# Nanobody variants against restriction endonuclease subunit S

The target is restriction endonuclease subunit S from Coriobacteriia, possibly a single domain of it.

Target sequence: MAQFTALSPNENWTEGRADSYYEIGIGKTPPRKEPEWFSDVKADNHVWLSIKDMGEAGTYSLDSSEYLTDAAVNGKNVRRVPAGSVLLSFKLTVGRVKIAGCNMTTNEAIACFASDDKRKLAYAYPYLRSFDYGKLGSTSSIATAVNSKTVKAMPFAMPDDLELSEFYLSTKPIYEQLLATAKESRFLAQLRDVLLPKLMSGEIDVSKVDLTQLNSHLA

Starting nanobody, numbered sequentially along the chain: QVQLQESGGGLVQAGGSLRLSCTTSGFTISNFILSWFRQAPGEEREFVGAINIDGGNTYYADSVKGRFTISRDNAKNTFYLQMNSLKTEDTAVYYCAAFPQEGPPRFGANYWGQGTQVTVSS

Backbone model:
Amino acid sequence: MAQFTALSPNENWTEGRADSYYEIGIGKTPPRKEPEWFSDVKADNHVWLSIKDMGEAGTYSLDSSEYLTDAAVNGKNVRRVPAGSVLLSFKLTVGRVKIAGCNMTTNEAIACFASDDKRKLAYAYPYLRSFDYGKLGSTSSIATAVNSKTVKAMPFAMPDDLELSEFYLSTKPIYEQLLATAKESRFLAQLRDVLLPKLMSGEIDVSKVDLTQLNSHLA
Amino acid sequence: QVQLQESGGGLVQAGGSLRLSCTTSGFTISNFILSWFRQAPGEEREFVGAINIDGGNTYYADSVKGRFTISRDNAKNTFYLQMNSLKTEDTAVYYCAAFPQEGPPRFGANYWGQGTQVTVSS
């Protein structure tokens, strides 16, 4: 955020619709009555992100509470989200922003900002977090109709090529550290979840494991 | 049918090295945390170490840290335990295990190998 707030718009910046800078699409919910599209187990299935999943702390989304099968993704035209894409909730809870930490899918309440230009992705995250979503619809309406067209058309101010490159170079190590930290924290929490029941039952001996480090990720 | 099969166990002298392999079938390991455990006679099964789904994080029990290394090859559905500077205390049956990365329930199907004997002689 500090590097983002240090950017000063100038006449070399462009402004336009968000979909002139990013490939923007929404996800999909397969028919709930057909259980073959869904799974509670990751295994070979695809992360399927919800707004609730996006409510968790941190910059990166790495997992979801539900998954889609390969058949669902391939057969029901569910949009694939490349790792690194920036995700925005735009229904019910507007304005949650995450970066996809792995290849994934989402439901229809989440917009994916994708680009082959990693510099644009690095810029999109802080831009979307700082954006005033009241400007996309009526600020006084509980039934504000922010939809995919509104998201695609949202005002987007883009730095010039030099400033974007400098921003990317200065922020890249920060994003890399945030992703590495998120992956490690999740790994240790999952190890704790596997090991603690077995320790409590006496099935395994964890006396040589630093439980303090594992427990610190519970907080 | 899900199967994990350890190989590479055997007899080795203290200070020596051994590499165990775990070959899997019936599932794809790419979304699993992969782990090694060991059990000496008359003792409970002991955690040895684990590796994250992308190989970017590992975690080891203090008794083996710096001597053992876990690696994975998702394309071959296989993962490994490299054991160096072996001690007589490392003598045990070694088991490979795979745990689902996530999903409700968090303790979904856990897959275990049948074990391979490692004996470290003085």

All structures and outcomes here come from computation, not measurement.

## The CDR1 and CDR2 loops

If the binder takes on Tyr59 to Ser in CDR2, its engagement with the target is predicted to weaken. An aromatic ring gives way to a small polar group, but neither version docks reliably enough for contacts to explain the loss. The starting sequence remains the working design, the best so far and the basis for the next variant.

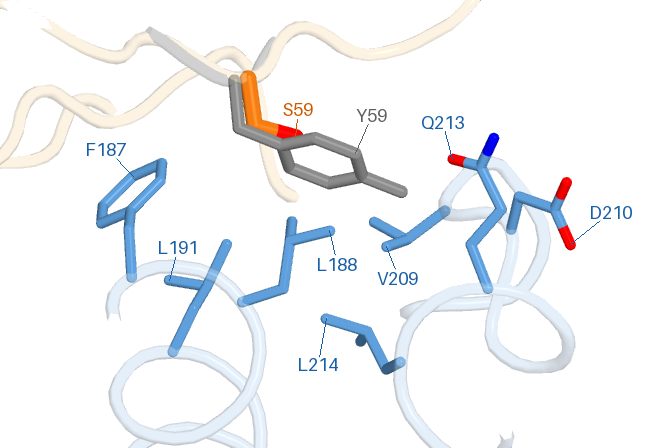
Tyr59 to Ser, with the old side chain gray, the new one orange, and target residues including Phe187, Leu188 and Leu191 blue. Each close-up shows one of several predicted models, with close polar atoms joined by dashes; the text follows the consensus of the predictions, so the two can differ.

Put simply, Asn57 to Lys in CDR2 is expected to make the binder stick less tightly. It adds length and positive charge, but the pose is still uncertain, so the cause is unknown.

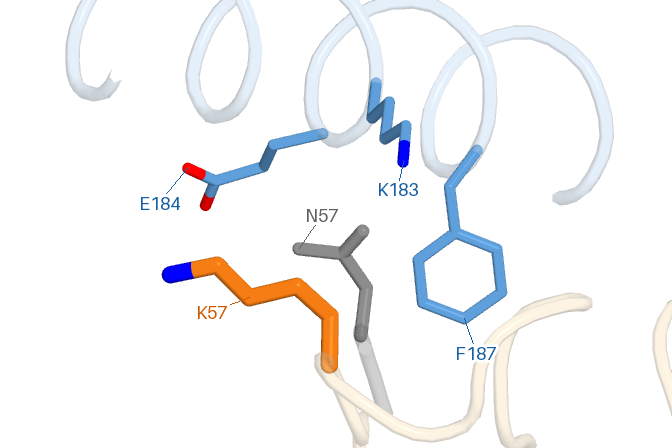
Asn57 to Lys, with target Lys183, Glu184 and Phe187.

Here is what Asp54 to Trp and Asn57 to Arg do together: they lower predicted affinity. CDR2 becomes bulkier and more positive without settling on the target. Both variants with a positive residue at 57 fare worse, although Trp54 could be responsible here.

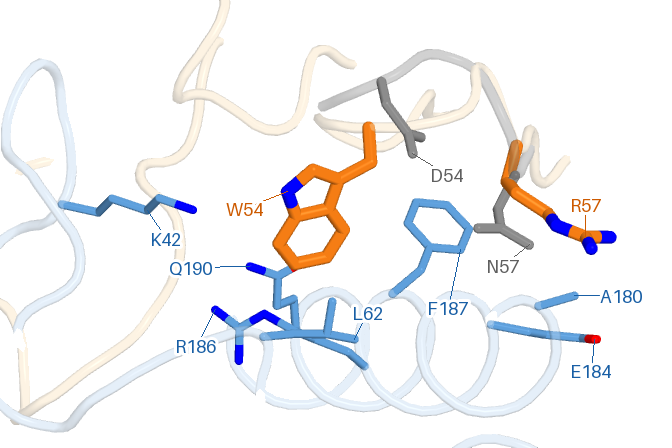
Asp54 to Trp and Asn57 to Arg, with target residues including Glu184, Arg186 and Phe187.

Per the model, binding after Ile33 to Val moves downward from the working design. This CDR1 side chain loses just one carbon, and there is no dependable pose to show why that matters.

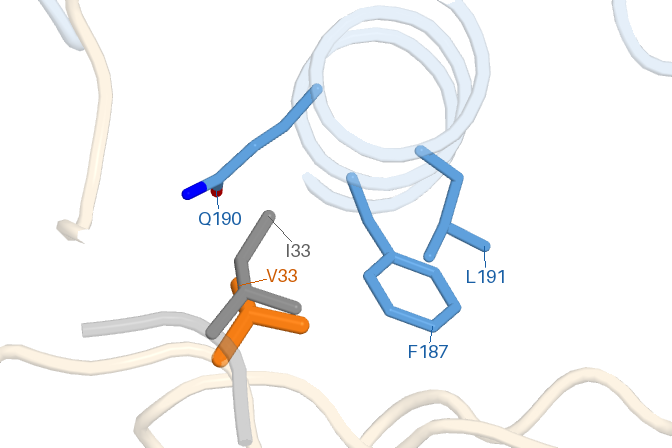
Ile33 to Val, with target Phe187, Gln190 and Leu191.

With Asn52 to Trp in CDR2, engagement is expected to suffer. A large ring replaces a small amide, but the binder's placement remains too uncertain to assign contacts.

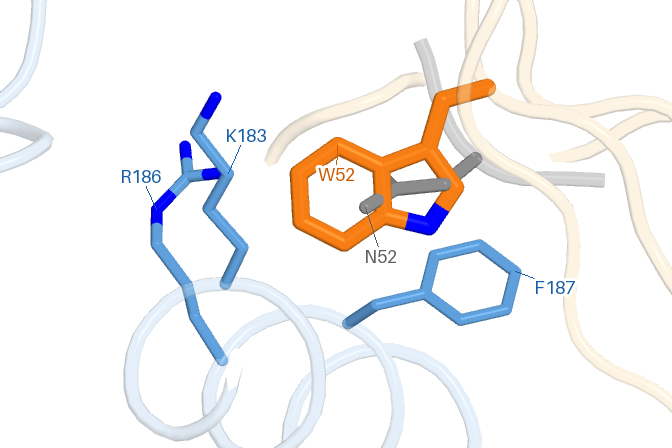
Asn52 to Trp, with target Lys183, Arg186 and Phe187.

In short, Phe32 to Tyr in CDR1 leaves the modelled grip about as it was. The added hydroxyl does not resolve the pose, and the starting sequence stays in place.

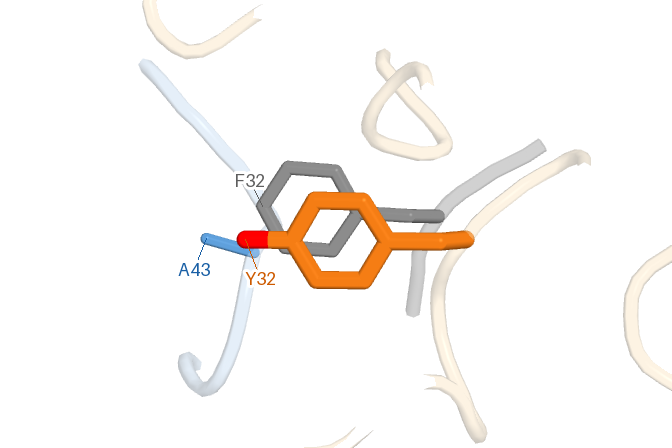
Phe32 to Tyr, with target Ala43.

## The CDR3 loop

What Gly103 to Phe does to predicted affinity is very little. Flexible glycine becomes a bulky aromatic residue, yet neither version finds a well-defined position on the target. Glycine stays.

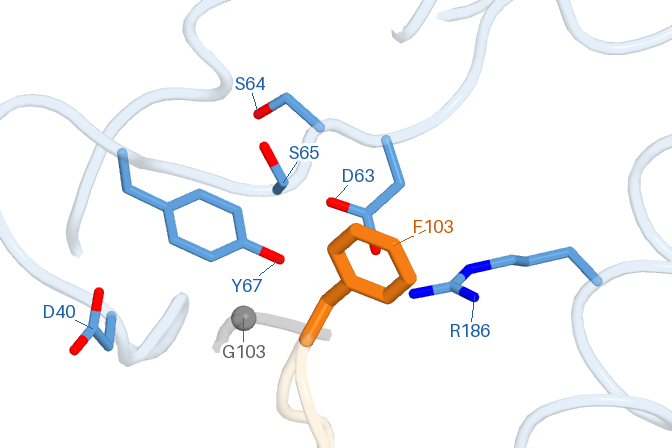
Gly103 to Phe, with target residues including Asp63, Ser64 and Tyr67.

Computed binding after Arg106 to His moves neither clearly up nor down. A long cation becomes a mostly neutral ring, the docking remains unresolved, and the mutation is set aside.

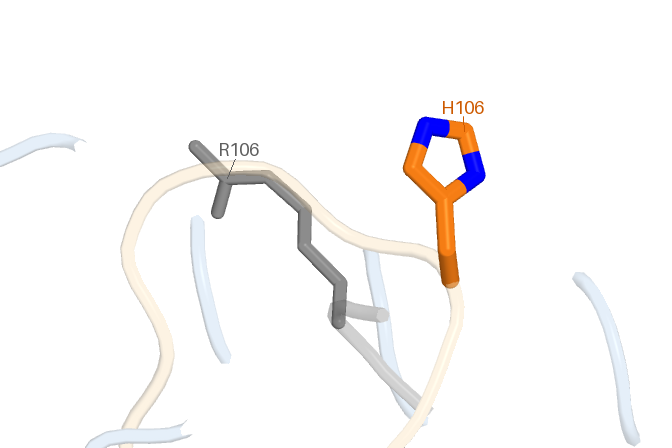
Arg106 to His, with the old binder laid onto the new pose and no target residue near enough to draw.

If the binder takes on Gln101 to Tyr, its engagement is predicted to improve. A credible pose now appears. Tyr101 packs against target Arg186 and hydrogen-bonds to the backbone of target Lys183, while its own backbone bonds to target Arg186 and Gln190. The ring plausibly offers this helix a firmer packing surface than flexible, polar glutamine does. This variant becomes the working design.

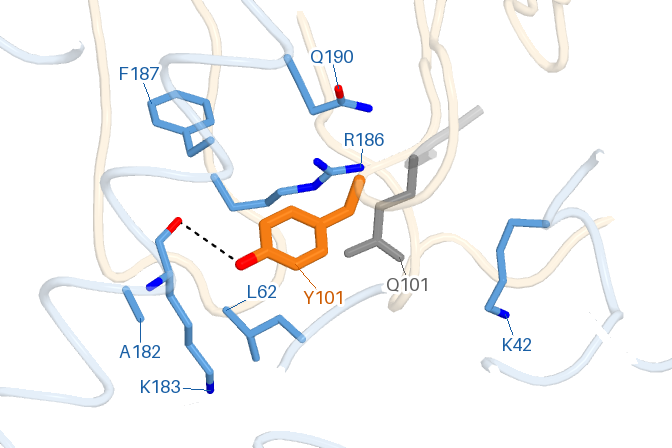
Gln101 to Tyr, with target residues including Lys183, Arg186 and Gln190.

Put simply, Pro105 to Arg is predicted to make the binder stick far more tightly. Proline rests against target Asp193 and Val194. Arginine keeps the Asp193 contact and forms a salt bridge with it, which apparently outweighs the like charge of nearby target Arg192.

The wider interface shifts too, so the bridge may be only part of the reason. Binder Tyr59, Phe99 and Tyr101 gain packing against target Leu188, Lys198 and Lys42, respectively. Tyr101 lets go of target Arg186, and binder Pro100 loses a backbone hydrogen bond to target Gln190. Arg105 is carried forward.

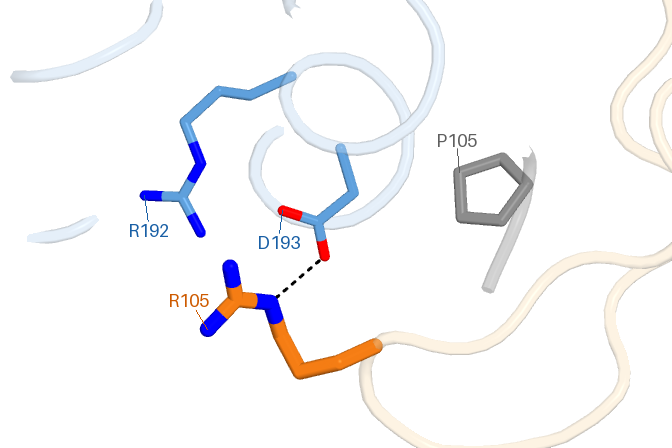
Pro105 to Arg, with target Arg192 and Asp193 and the old binder laid onto the new pose.

Here is what Phe99 to Leu does: it sharply lowers predicted affinity. Phenylalanine lies against target Val194 and Lys198, whereas leucine reaches only Val194, suggesting that the broad ring is needed to span both. Binder Asn31 also loses its hydrogen bond to target Ala43, binder Pro104 leaves target Asp63 and Ser64, and binder Glu44 approaches the like charge of target Asp205. A new hydrogen bond from Tyr101 to target Gln190 does not compensate, and Phe99 stays.

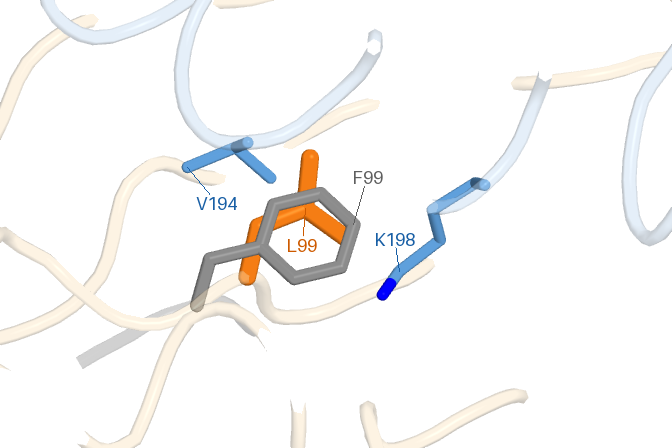
Phe99 to Leu, with target Val194 and Lys198.

## CDR2 and CDR3 along the target's helix and loops

Per the model, binding after Asn52 to Ser and Pro100 to Glu moves upward. In CDR2, position 52 contacts target Phe187 before and after. In CDR3, neither residue at 100 holds a lasting target contact. Binder Phe107 gains packing against target Asp193, which hints at an indirect adjustment of the loop. Neither mutation can be credited alone, and both enter the working design.

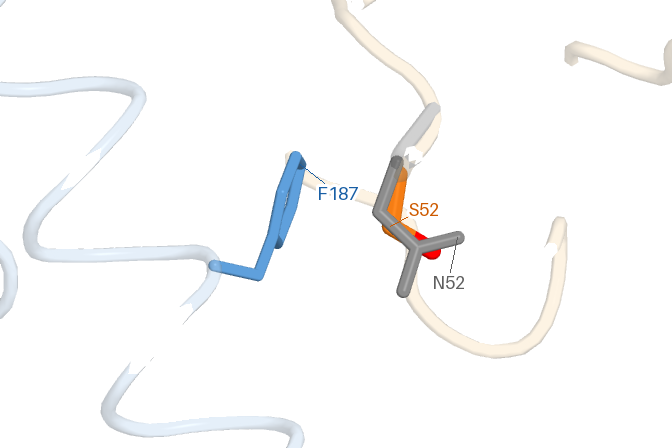
Asn52 to Ser, with target Phe187.

With Thr58 to Leu in CDR2, engagement is expected to be roughly preserved. Either side chain only grazes target Phe187, so the extra hydrophobic surface probably has little to cover. Thr58 is retained.

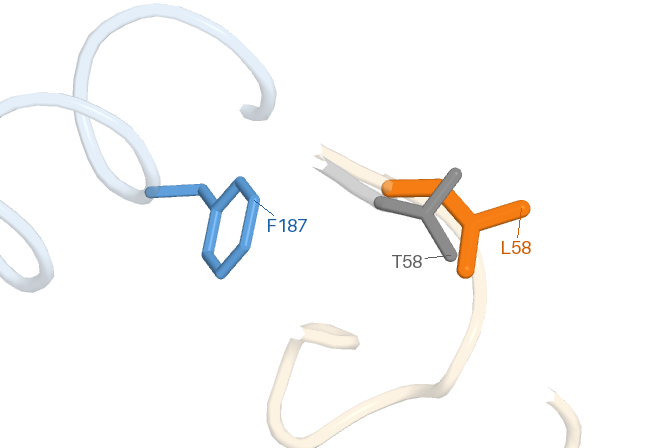
Thr58 to Leu, with target Phe187.

In short, Tyr101 to Val with Phe107 to Leu, both in CDR3, leaves the modelled grip much as before. Valine keeps tyrosine's packing against target Gln190 but gives up target Lys42 and Asp63, including the hydrogen bond to Asp63. Leu107 holds target Asp193 and Val194 while losing Gln190, and binder Ala50 gains contact with target Phe187. Smaller hydrophobic residues seem adequate here, but the working design is unchanged.

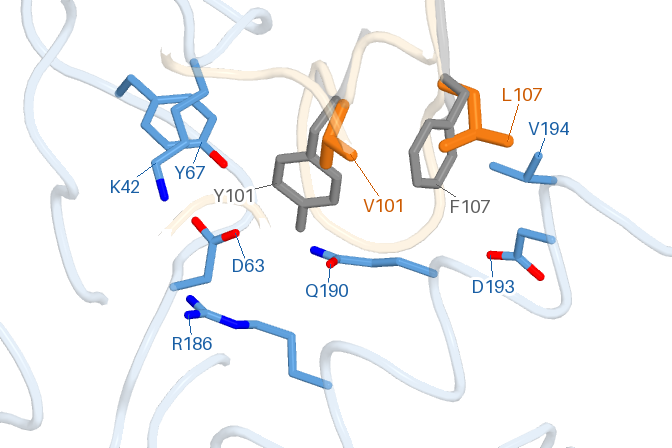
Tyr101 to Val and Phe107 to Leu, with target residues including Asp63, Gln190 and Val194.

What Tyr101 to Lys with Phe107 to Leu does to predicted affinity is to cut it steeply. Lysine forms a salt bridge with target Asp63 but loses tyrosine's packing. Leu107 no longer holds the target steadily, and binder Pro104 leaves target Asp63 and Ser64, although binder Arg105 escapes the like charge of target Arg192.

This variant differs from the previous one only at 101, which implicates lysine, at least alongside Leu107. Packing against target Gln190 may matter more than pairing a charge. Neither mutation is kept.

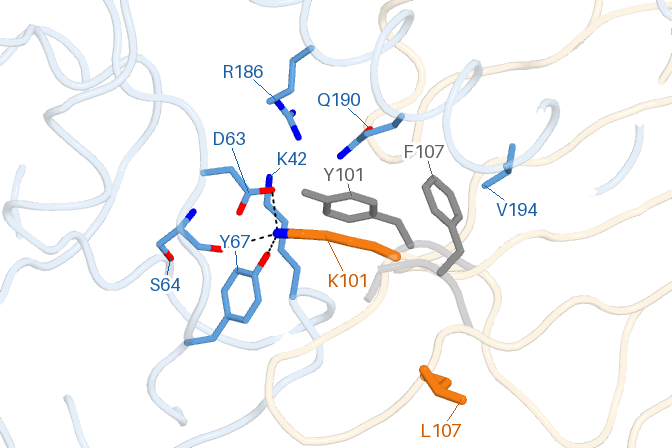
Tyr101 to Lys and Phe107 to Leu, with target residues including Lys42, Asp63 and Gln190.

Computed binding after Ile53 to Val in CDR2 stays about level with the working design. Isoleucine merely brushes target Gln190 and valine has no persistent contact, so there is apparently little to lose. Ile53 remains.

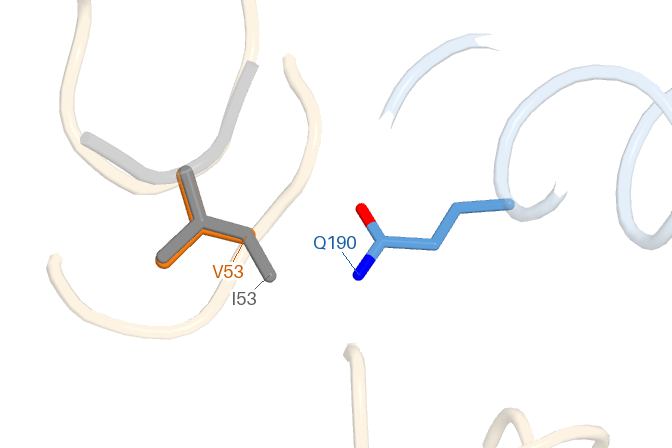
Ile53 to Val, with target Gln190.

If the binder takes on Glu102 to Ser in CDR3, its engagement is predicted to be severely impaired. Glutamate packs against target Val41, and its backbone hydrogen-bonds to that of target Lys42. Serine hardly reaches either. Neighboring Tyr101 loses its packing against Lys42 and its hydrogen bond to target Asp63, while binder Ile33 shifts from target Phe187 to Leu191 and binder Phe107 picks up target Pro197. The longer side chain may help hold CDR3 against this target loop, and Glu102 stays.

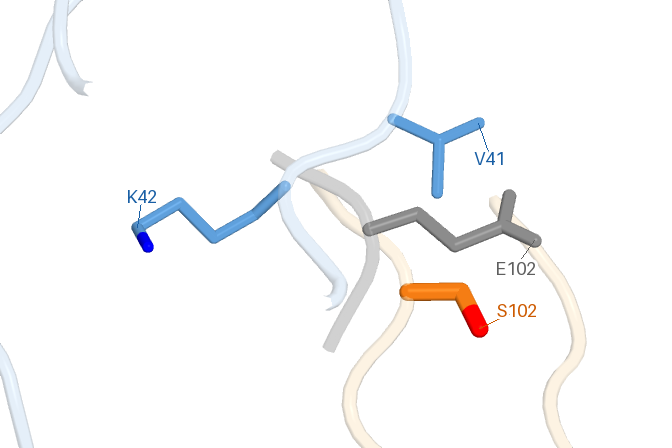
Glu102 to Ser, with target Val41 and Lys42.

## The whole interface

The best design combines Asn52 to Ser, Pro100 to Glu, Gln101 to Tyr and Pro105 to Arg. It ranks far above the start and has a confidently predicted interface.

Its sequence: QVQLQESGGGLVQAGGSLRLSCTTSGFTISNFILSWFRQAPGEEREFVGAISIDGGNTYYADSVKGRFTISRDNAKNTFYLQMNSLKTEDTAVYYCAAFEYEGPRRFGANYWGQGTQVTVSS

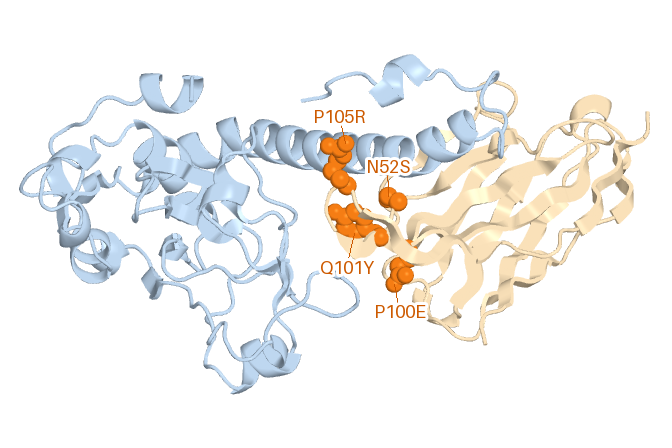
The whole complex, with the target pale blue, the binder pale orange and side chains that differ from the start as orange spheres.

The predictions favor a CDR3 that spans the target's helix and adjoining loops. Against the helix, they prefer an aromatic ring at 99 to cover target Val194 and Lys198, and arginine at 105 to pair with target Asp193. Against the loops, they prefer glutamate at 102 beside target Val41 and Lys42, with binder Pro104 seated against target Asp63 and Ser64. Positions 101 and 107 suit uncharged packing residues, either tyrosine with phenylalanine or valine with leucine. Ser52 and Glu100 are supported only as a pair.

A hydrophobic target patch around Phe187, Leu191 and Leu195 is covered by binder Ile33 and Tyr59, along with the untested framework residues Phe37 and Phe47. The predictions disfavor shrinking 33 or 59, placing tryptophan at 52 or adding positive charge at 57, though those comparisons lack a reliable pose. Their strongest warnings are against leucine at 99, serine at 102, and lysine at 101 combined with leucine at 107.